# Notebook: Minibinder Mutants Against a GAF Domain-Containing Protein

The target is a GAF domain-containing protein from Comamonas sp. BIGb0124; the sequence shown may be one domain of it.

Target sequence: MPLTALIQAAKNKEATAARIGCLDELDRWVSTHGLRAGVMYLNSLVPYRCTALVRVYREVIYCTSAYDSQLELSGVDVPEVPLGASFSQYAIRDGSFYTDVGAHELTLRDEKLIGTVQSYMGVRMLKADGSLYGTLSHFDFAWVRPPTEHLAFLEAAALRLQKHVQPGGSADSAERG

Starting binder sequence: SGLEKIMEIIKELSKEQASKVVMQLGAAGVAYSEEQYMDFLKKTVGVTDEKILEKFREAYRELKEELQ

A model of the two together, with the target as the first chain:
Amino acid sequence: MPLTALIQAAKNKEATAARIGCLDELDRWVSTHGLRAGVMYLNSLVPYRCTALVRVYREVIYCTSAYDSQLELSGVDVPEVPLGASFSQYAIRDGSFYTDVGAHELTLRDEKLIGTVQSYMGVRMLKADGSLYGTLSHFDFAWVRPPTEHLAFLEAAALRLQKHVQPGGSADSAERG
Amino acid sequence: SGLEKIMEIIKELSKEQASKVVMQLGAAGVAYSEEQYMDFLKKTVGVTDEKILEKFREAYRELKEELQ
Repeated sequence: MPLTALIQAAKNKEATAARIGCLDELDRWVSTHGLRAGVMYLNSLVPYRCTALVRVYREVIYCTSAYDSQLELSGVDVPEVPLGASFSQYAIRDGSFYTDVGAHELTLRDEKLIGTVQSYMGVRMLKADGSLYGTLSHFDFAWVRPPTEHLAFLEAAALRLQKHVQPGGSADSAERG
Repeated sequence: SGLEKIMEIIKELSKEQASKVVMQLGAAGVAYSEEQYMDFLKKTVGVTDEKILEKFREAYRELKEELQ
């Protein structure tokens, strides 16, 4: 499937509802066009504006790949962020985390983050050896009713993507430690 | 709001530059000081137009005040 078709699907996704995903399709996108295509595919399934794959090393978050459906572009060179300033800390602690109606104000104690990210759904991602890689997440600057049916797929996607972030592929962000 | 102003200003940037601005907001919120934010815009995003930089400075100040 050509990359332009994926770009169009991510652009035209449903504003309020998740689509059913396919792990084999995710894997084919990544194998053919790299992690950015996988992140775009995941984003195409959900109403969240952004999707990100991040690595955590020594309590700092590094963005491996991200997609913004409103700009129709993958993000690059996101600054390092302390883990404690991110919703990712909760996904790592609990395996998964999402904001819902009435709960998002209670999810971060750092008031500086509450006002910019209004919606989050993320899952912990482990390396093959069971150690922490980081998180795979969706987020938005507006409120999004969480498509909770998508959470199990996102967890399965994080496991499927594990082989694509392993050091055997010499991913430069994974080797910064 | 400061956030709405930032989202309007990024329309004057390339899509790649705009994506960096959006991702920094998603990742760090307003944890950056104003000086750190301006350094990020200049050095990482690559904004060189002083008029655009001043628009960002004003919008970021507004956003920080709204959230603090």

Nothing here was measured at the bench: the structures and the affinity outcomes alike are computed predictions.

## Mutant 1

The first mutant carried two substitutions in the binder, Val22 to Ala on helix 2 and Leu67 to Gln on helix 4. It was expected to be a much weaker binder than the parent sequence, here the starting design, which was kept. In the parent model, Val22 rested against the target's Arg49 and Phe141, and Leu67 lay on the target's Gly115. With both changed, the model no longer placed either residue reliably. A likely reason is that Ala is too small, and Gln too polar, to replace the greasy surface that was lost.

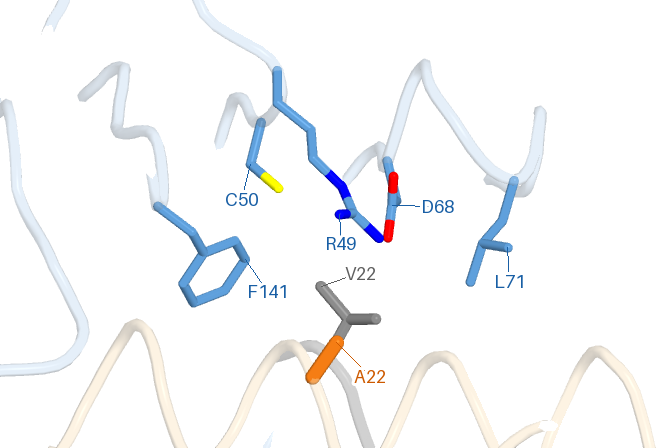
Close-up of the binder's Val22 to Ala, old side chain gray and new one orange, with target residues Arg49, Cys50, Asp68, Leu71 and Phe141 in blue. Only one of the repeated predictions is pictured each time, with dashes for its possible hydrogen bonds; some don't hold up in repeat predictions, and the text doesn't count them.

## Mutant 2

Ala18 to Phe, on helix 2, was combined with Leu67 to Arg, on helix 4. Predicted affinity decreased sharply, and the parent sequence stayed as it was. Ala18 had sat against the target's Leu71, and Leu67 against Gly115; neither replacement received a trustworthy position. Arg puts a charge where an uncharged, greasy side chain had been, which may have been costly, though the bulk of Phe18 could equally have contributed.

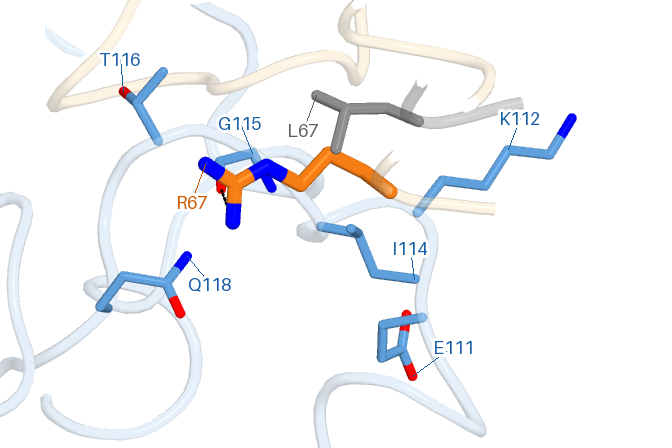
Close-up of the binder's Leu67 to Arg, with target residues Glu111, Lys112, Ile114, Gly115, Thr116 and Gln118.

## Mutant 3

Four substitutions came together: Lys20 to Ile, Val22 to Tyr and Ala27 to Ile on helix 2, and Gly29 to Gln in the loop that follows. This mutant ranked far worse than the parent sequence and was dropped. Lys20 had packed against the target's Asp77 and formed a salt bridge with it, while Val22 covered Arg49 and Phe141. Ala27 and Gly29 had made only slight contacts, Ala27 with Val78, Val81 and Ala85, and Gly29 with Leu113 and Thr116. The new binding pose was too uncertain to read. Ile cannot pair with Asp77's negative charge, which probably hurt, but the four effects cannot be separated.

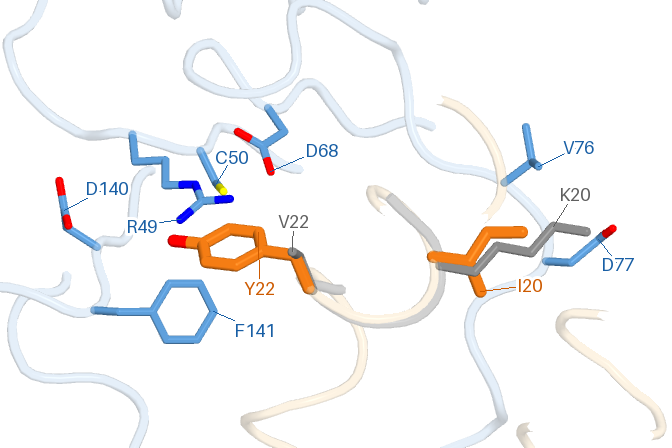
Close-up of the binder's Val22 to Tyr and Lys20 to Ile, laid onto the earlier design's pose, with target residues Arg49, Cys50, Asp68, Val76, Asp77, Asp140 and Phe141.

## Mutant 4

The substitutions were Ser19 to Asn, Val22 to Ile and Gln24 to Leu on helix 2, and Tyr37 to Phe on helix 3. Predicted affinity increased greatly, so all four were carried forward into a new parent sequence. Ser19 had only skimmed the target's Leu71, Leu73, Ser74 and Gly75; Asn19 packed on Leu73, and its side chain hydrogen-bonded to the backbone of Val76. Ile22 kept Val22's contacts with Arg49 and Phe141, Leu24 stayed against Pro79 as Gln24 had, and residue 37 had no steady target contact either way. Elsewhere, Met23 gained Gly75 but lost Asp68, Val30 gained a backbone hydrogen bond with Ile114, and Leu3 lost its packing on Phe141. Asn's longer polar side chain plausibly helped, but no single substitution can claim the gain.

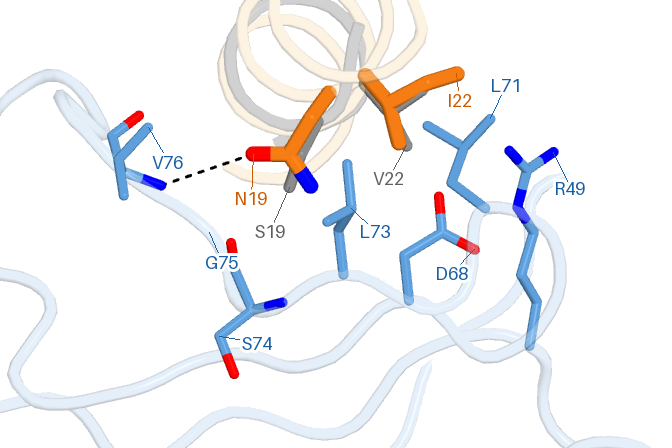
Close-up of the binder's Ser19 to Asn and Val22 to Ile, with target residues Arg49, Asp68, Leu71, Leu73, Ser74, Gly75 and Val76.

## Mutant 5

Two conservative substitutions on helix 2 were tried, Lys20 to Arg and Leu25 to Val. The mutant was a far poorer predicted binder, and the parent sequence stood. Arg20 kept the salt bridge with the target's Asp77 but lost Lys20's packing on Val76 and Asp77. Val25 kept the backbone hydrogen bond to Thr116, while its side chain packed on Thr116 instead of Phe141. Contacts of Ala18 with Leu71, Ile22 with Arg49 and Met23 with Gly75 disappeared, although Leu3 gained Thr116 and Phe141, and Tyr32 gained a hydrogen bond to the backbone of Glu80. Val's smaller side chain may fill this site less well, but these mixed changes do not clearly explain so large a drop.

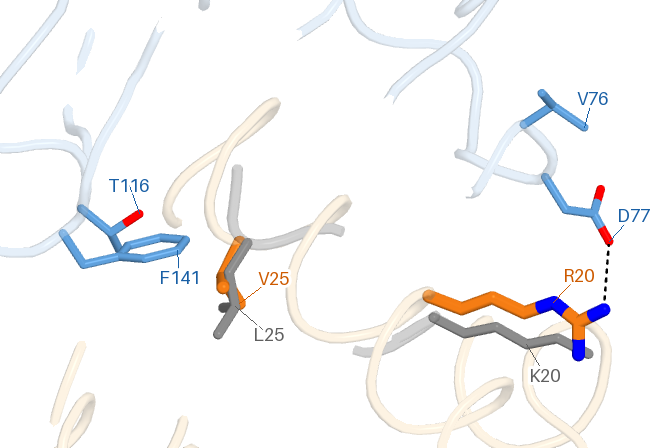
Close-up of the binder's Leu25 to Val and Lys20 to Arg, with target residues Val76, Asp77, Thr116 and Phe141.

## Mutant 6

All four substitutions fell on helix 2: Lys15 to Met, Glu16 to Pro, Lys20 to Tyr and Leu25 to Phe. Against the parent sequence it ranked far worse, and none was kept. Lys15 had brushed the target's Leu71, Glu72 and Leu73, and Glu16 had brushed Leu73. Lys20 held its salt bridge with Asp77, and Leu25 held Thr116 through its backbone and Phe141 through its side chain. No dependable pose replaced these contacts. Proline commonly disrupts a helix, so Pro16 is one plausible culprit among four.

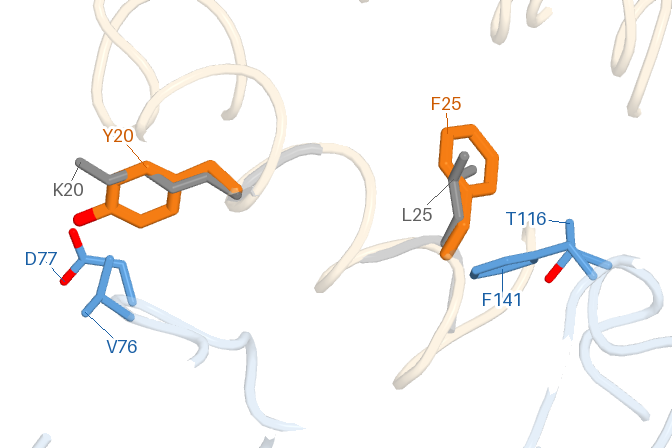
Close-up of the binder's Lys20 to Tyr and Leu25 to Phe, laid onto the earlier design's pose, with target residues Val76, Asp77, Thr116 and Phe141.

## Mutant 7

Met23 to Leu and Ala27 to Pro on helix 2 were joined by Val30 to Ile and Tyr32 to Leu in the following loop. It was expected to be a much weaker binder, and the parent sequence was retained. Met23 had packed on the target's Ala66, Gly75 and Val78, and Val30 had shared a backbone hydrogen bond with Ile114. Ala27 had lightly met Val78, Pro79, Val81 and Ile114, and Tyr32 had lightly met Pro79. The model could not settle the altered interface. Another proline within helix 2 may have distorted it, though the other three substitutions remain possible contributors.

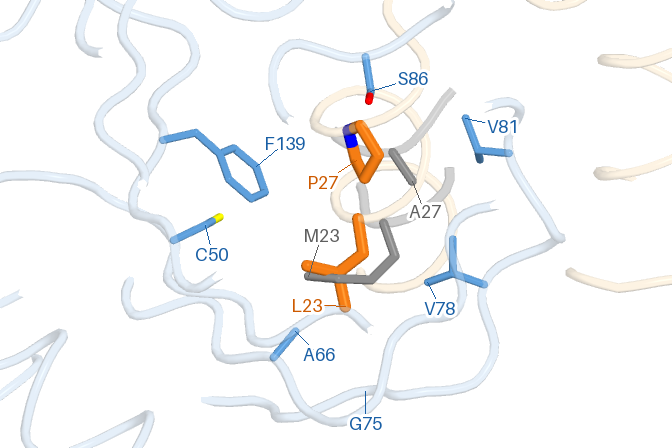
Close-up of the binder's Met23 to Leu and Ala27 to Pro, with target residues Cys50, Ala66, Gly75, Val78, Val81, Ser86 and Phe139.

## Mutant 8

Asn19 to Thr, Leu25 to Thr and Gly26 to Tyr on helix 2 were combined with Phe40 to Trp on helix 3. Predicted affinity fell steeply, leaving the parent sequence in place. Asn19 had packed on the target's Leu73 and hydrogen-bonded to Val76's backbone; Leu25 had engaged Thr116 and Phe141. Gly26 had sat close to Ile114, Val117, Phe139 and Phe141 with only light contact, as had Phe40 beside Asp77 and Pro79. None of the four new residues was confidently placed. Tyr is far larger than Gly, so crowding at position 26 is a reasonable suspicion, not an isolated cause.

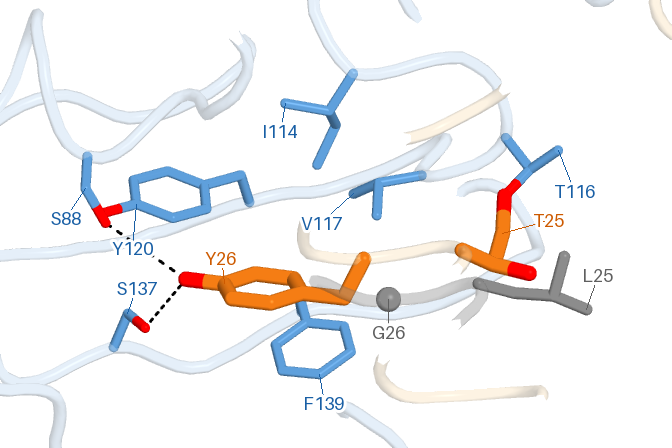
Close-up of the binder's Gly26 to Tyr and Leu25 to Thr, with target residues Ser88, Ile114, Thr116, Val117, Tyr120, Ser137 and Phe139.

## Mutant 9

Leu3 to Phe, on helix 1, was paired with Tyr32 to Phe, in the loop after helix 2. The mutant ranked far worse, so neither substitution was carried forward. Yet both new residues made firmer contacts: Phe3 packed on the target's Thr116 and Phe141, which Leu3 had only grazed, and Phe32 packed on Pro79 and Val81, where Tyr32 had lightly met Pro79. Leu67 also gained Ile114. Against that, Met7 and Leu25 lost Phe141, and Ile22 lost Arg49. Those losses may have outweighed the gains, but the contacts alone do not account for the size of the drop.

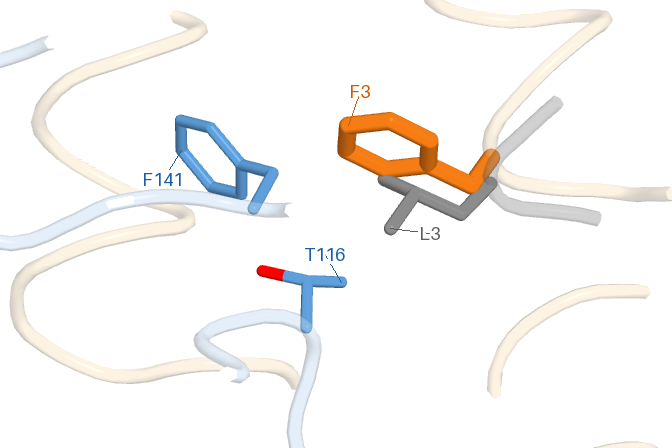
Close-up of the binder's Leu3 to Phe, with target residues Thr116 and Phe141.

## Mutant 10

Ile22 to Lys, on helix 2, accompanied Leu67 to Arg, on helix 4. This was a far poorer predicted binder than the parent sequence, which remained unchanged. Ile22 had packed on the target's Arg49 and Phe141, and Leu67 on Gly115; both contacts gave way to an unreliable pose. Lys would bring a positive charge towards Arg49, itself positive, so repulsion is a fair inference, with Arg67 a second possible cause.

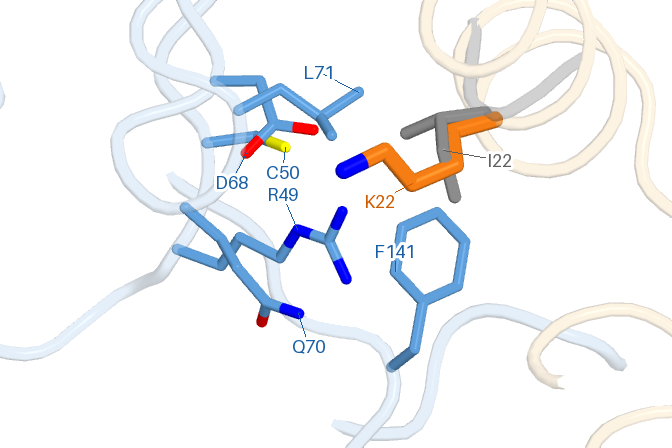
Close-up of the binder's Ile22 to Lys, laid onto the earlier design's pose, with target residues Arg49, Cys50, Asp68, Gln70, Leu71 and Phe141.

## Mutant 11

Here Ile22 to Phe, on helix 2, came with Gly29 to Ile, in the adjoining loop. Predicted affinity decreased by a large margin, and the parent sequence was kept. Ile22 had covered the target's Arg49 and Phe141, while Gly29 had just reached Ile114 and Thr116. Neither replacement could be positioned with confidence. Both are bulkier than the residues they replaced, so poor fit is likely, at one site or both.

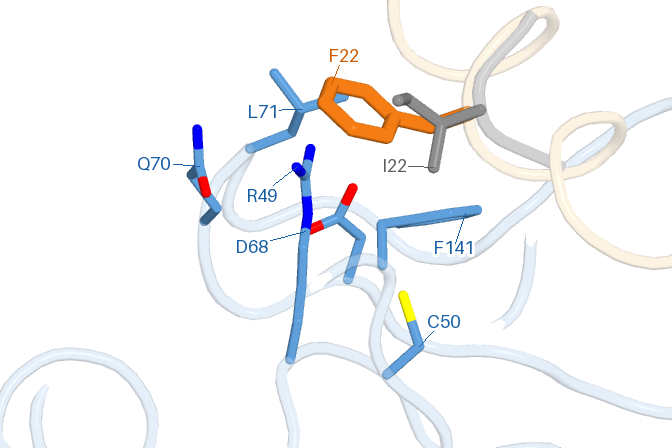
Close-up of the binder's Ile22 to Phe, laid onto the earlier design's pose, with target residues Arg49, Cys50, Asp68, Gln70, Leu71 and Phe141.

## Mutant 12

Leu3 to Phe, on helix 1, returned, this time with Ala27 to Leu, on helix 2. The mutant ranked better than the parent sequence, and both substitutions were carried forward. Phe3 again packed on the target's Thr116 and Phe141. Leu27 packed on Cys63, Val78 and Phe139, where Ala27 had made only light contacts nearby. Lys15 gained packing on Leu71 and a side-chain hydrogen bond to its backbone, and Asn19's hydrogen bond moved from the backbone of Val76 to that of Gly75. Met7 lost Phe141, and Ala18 lost Leu71. The larger greasy side chain at 27 probably covered more of the target, though its share cannot be separated from Phe3's.

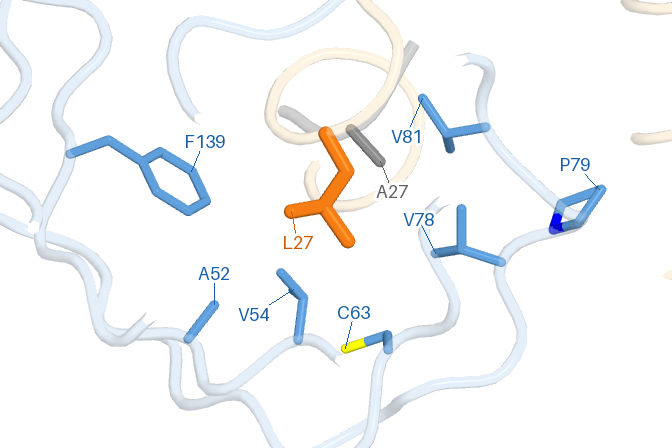
Close-up of the binder's Ala27 to Leu, with target residues Ala52, Val54, Cys63, Val78, Pro79, Val81 and Phe139.

## Mutant 13

Asn19 to Gly and Leu25 to Phe were made together on helix 2. Predicted affinity was essentially unchanged, and the parent sequence was retained. Asn19 had packed on the target's Leu73 and hydrogen-bonded to Gly75's backbone; Gly19 merely skirted Leu71 and Leu73. Phe25 still packed on Thr116, but the backbone hydrogen bond there was gone, and Met23 lost Cys50 and Asp68. The lost contacts would suggest a decline, so they do not explain this even result.

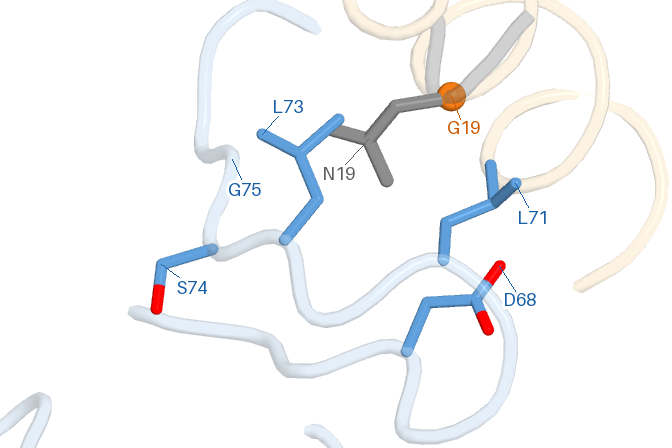
Close-up of the binder's Asn19 to Gly, with target residues Asp68, Leu71, Leu73, Ser74 and Gly75.

## Mutant 14

Phe3 to Tyr, on helix 1, was tested with Leu25 to Val, on helix 2. It was expected to bind much more weakly than the parent sequence, and was set aside. Tyr3 stayed against the target's Phe141 but lost Thr116. Val25 kept its backbone hydrogen bond to Thr116, while its side-chain packing moved from Thr116 to Phe141. Tyr's added polarity may suit this greasy contact less well, but such modest shifts do not explain a large decrease.

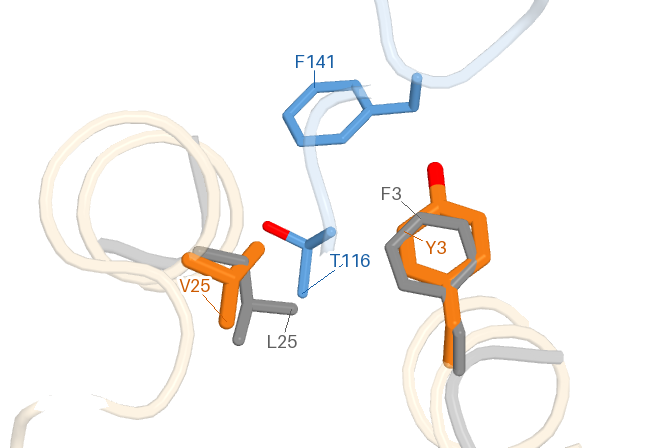
Close-up of the binder's Leu25 to Val and Phe3 to Tyr, with target residues Thr116 and Phe141.

## Mutant 15

Leu25 to His and Ala28 to Arg were both placed on helix 2. The mutant ranked far worse, and the parent sequence again stood. Leu25 had held the target's Thr116 through both its backbone and its side chain, and Ala28 had packed on Val81. The model found no convincing arrangement for the replacements. Arg is much larger than Ala and charged, a plausible mismatch beside Val81, but His25 may also have contributed.

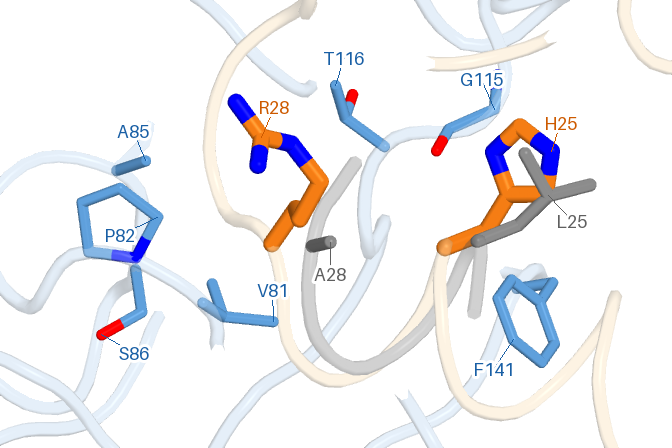
Close-up of the binder's Leu25 to His and Ala28 to Arg, with target residues Val81, Pro82, Ala85, Ser86, Gly115, Thr116 and Phe141.

## Final design

The best design overall was mutant 12, predicted to bind far better than the starting sequence. It combined Phe3, Asn19, Ile22, Leu24, Leu27 and Phe37.

Final binder sequence: SGFEKIMEIIKELSKEQANKVIMLLGLAGVAYSEEQFMDFLKKTVGVTDEKILEKFREAYRELKEELQ

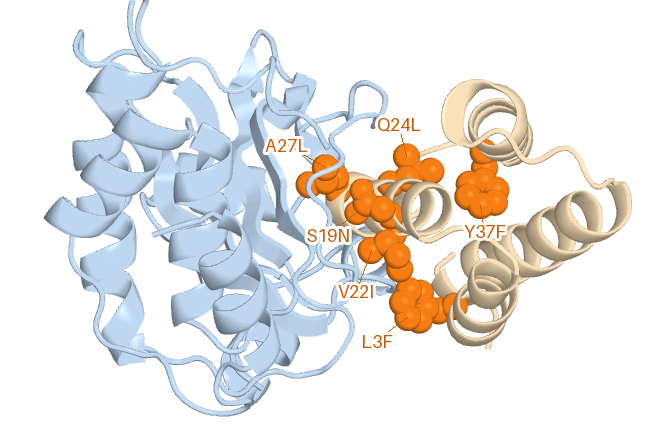
The whole final complex, target pale blue and binder pale orange, with the side chains that differ from the start as orange spheres.

## What this target wants from a binder

The predictions favor a binder whose helix 2 carries most of the interface, supported by helices 1 and 4. At position 22, they favor a mid-sized, branched greasy residue, Ile or Val, against the target's Arg49 and Phe141; Ala, Tyr, Phe and Lys all appeared in much worse mutants, always with other substitutions. At position 27, Leu suits the patch formed by Cys63, Val78 and Phe139, whereas Ile and Pro appeared only in failed combinations.

Position 3 favors Phe against Thr116 and Phe141, though its outcome depended on its partners. Position 25 favors Leu; Phe was tolerated once, while Val, Thr and His accompanied large drops. Lys20 is worth keeping for its salt bridge with Asp77, since Ile, Tyr and even Arg came with much poorer rankings. Asn19 can hydrogen-bond to the target's backbone, but the even result with Gly19 leaves its importance open.

Leu67 is best left greasy beside Gly115, and Ala28 small beside Val81. The predictions also advise against proline within helix 2, bulk at Gly26 or Gly29, and casual changes to Tyr32. These cautions are provisional, because every mutant combined at least two substitutions.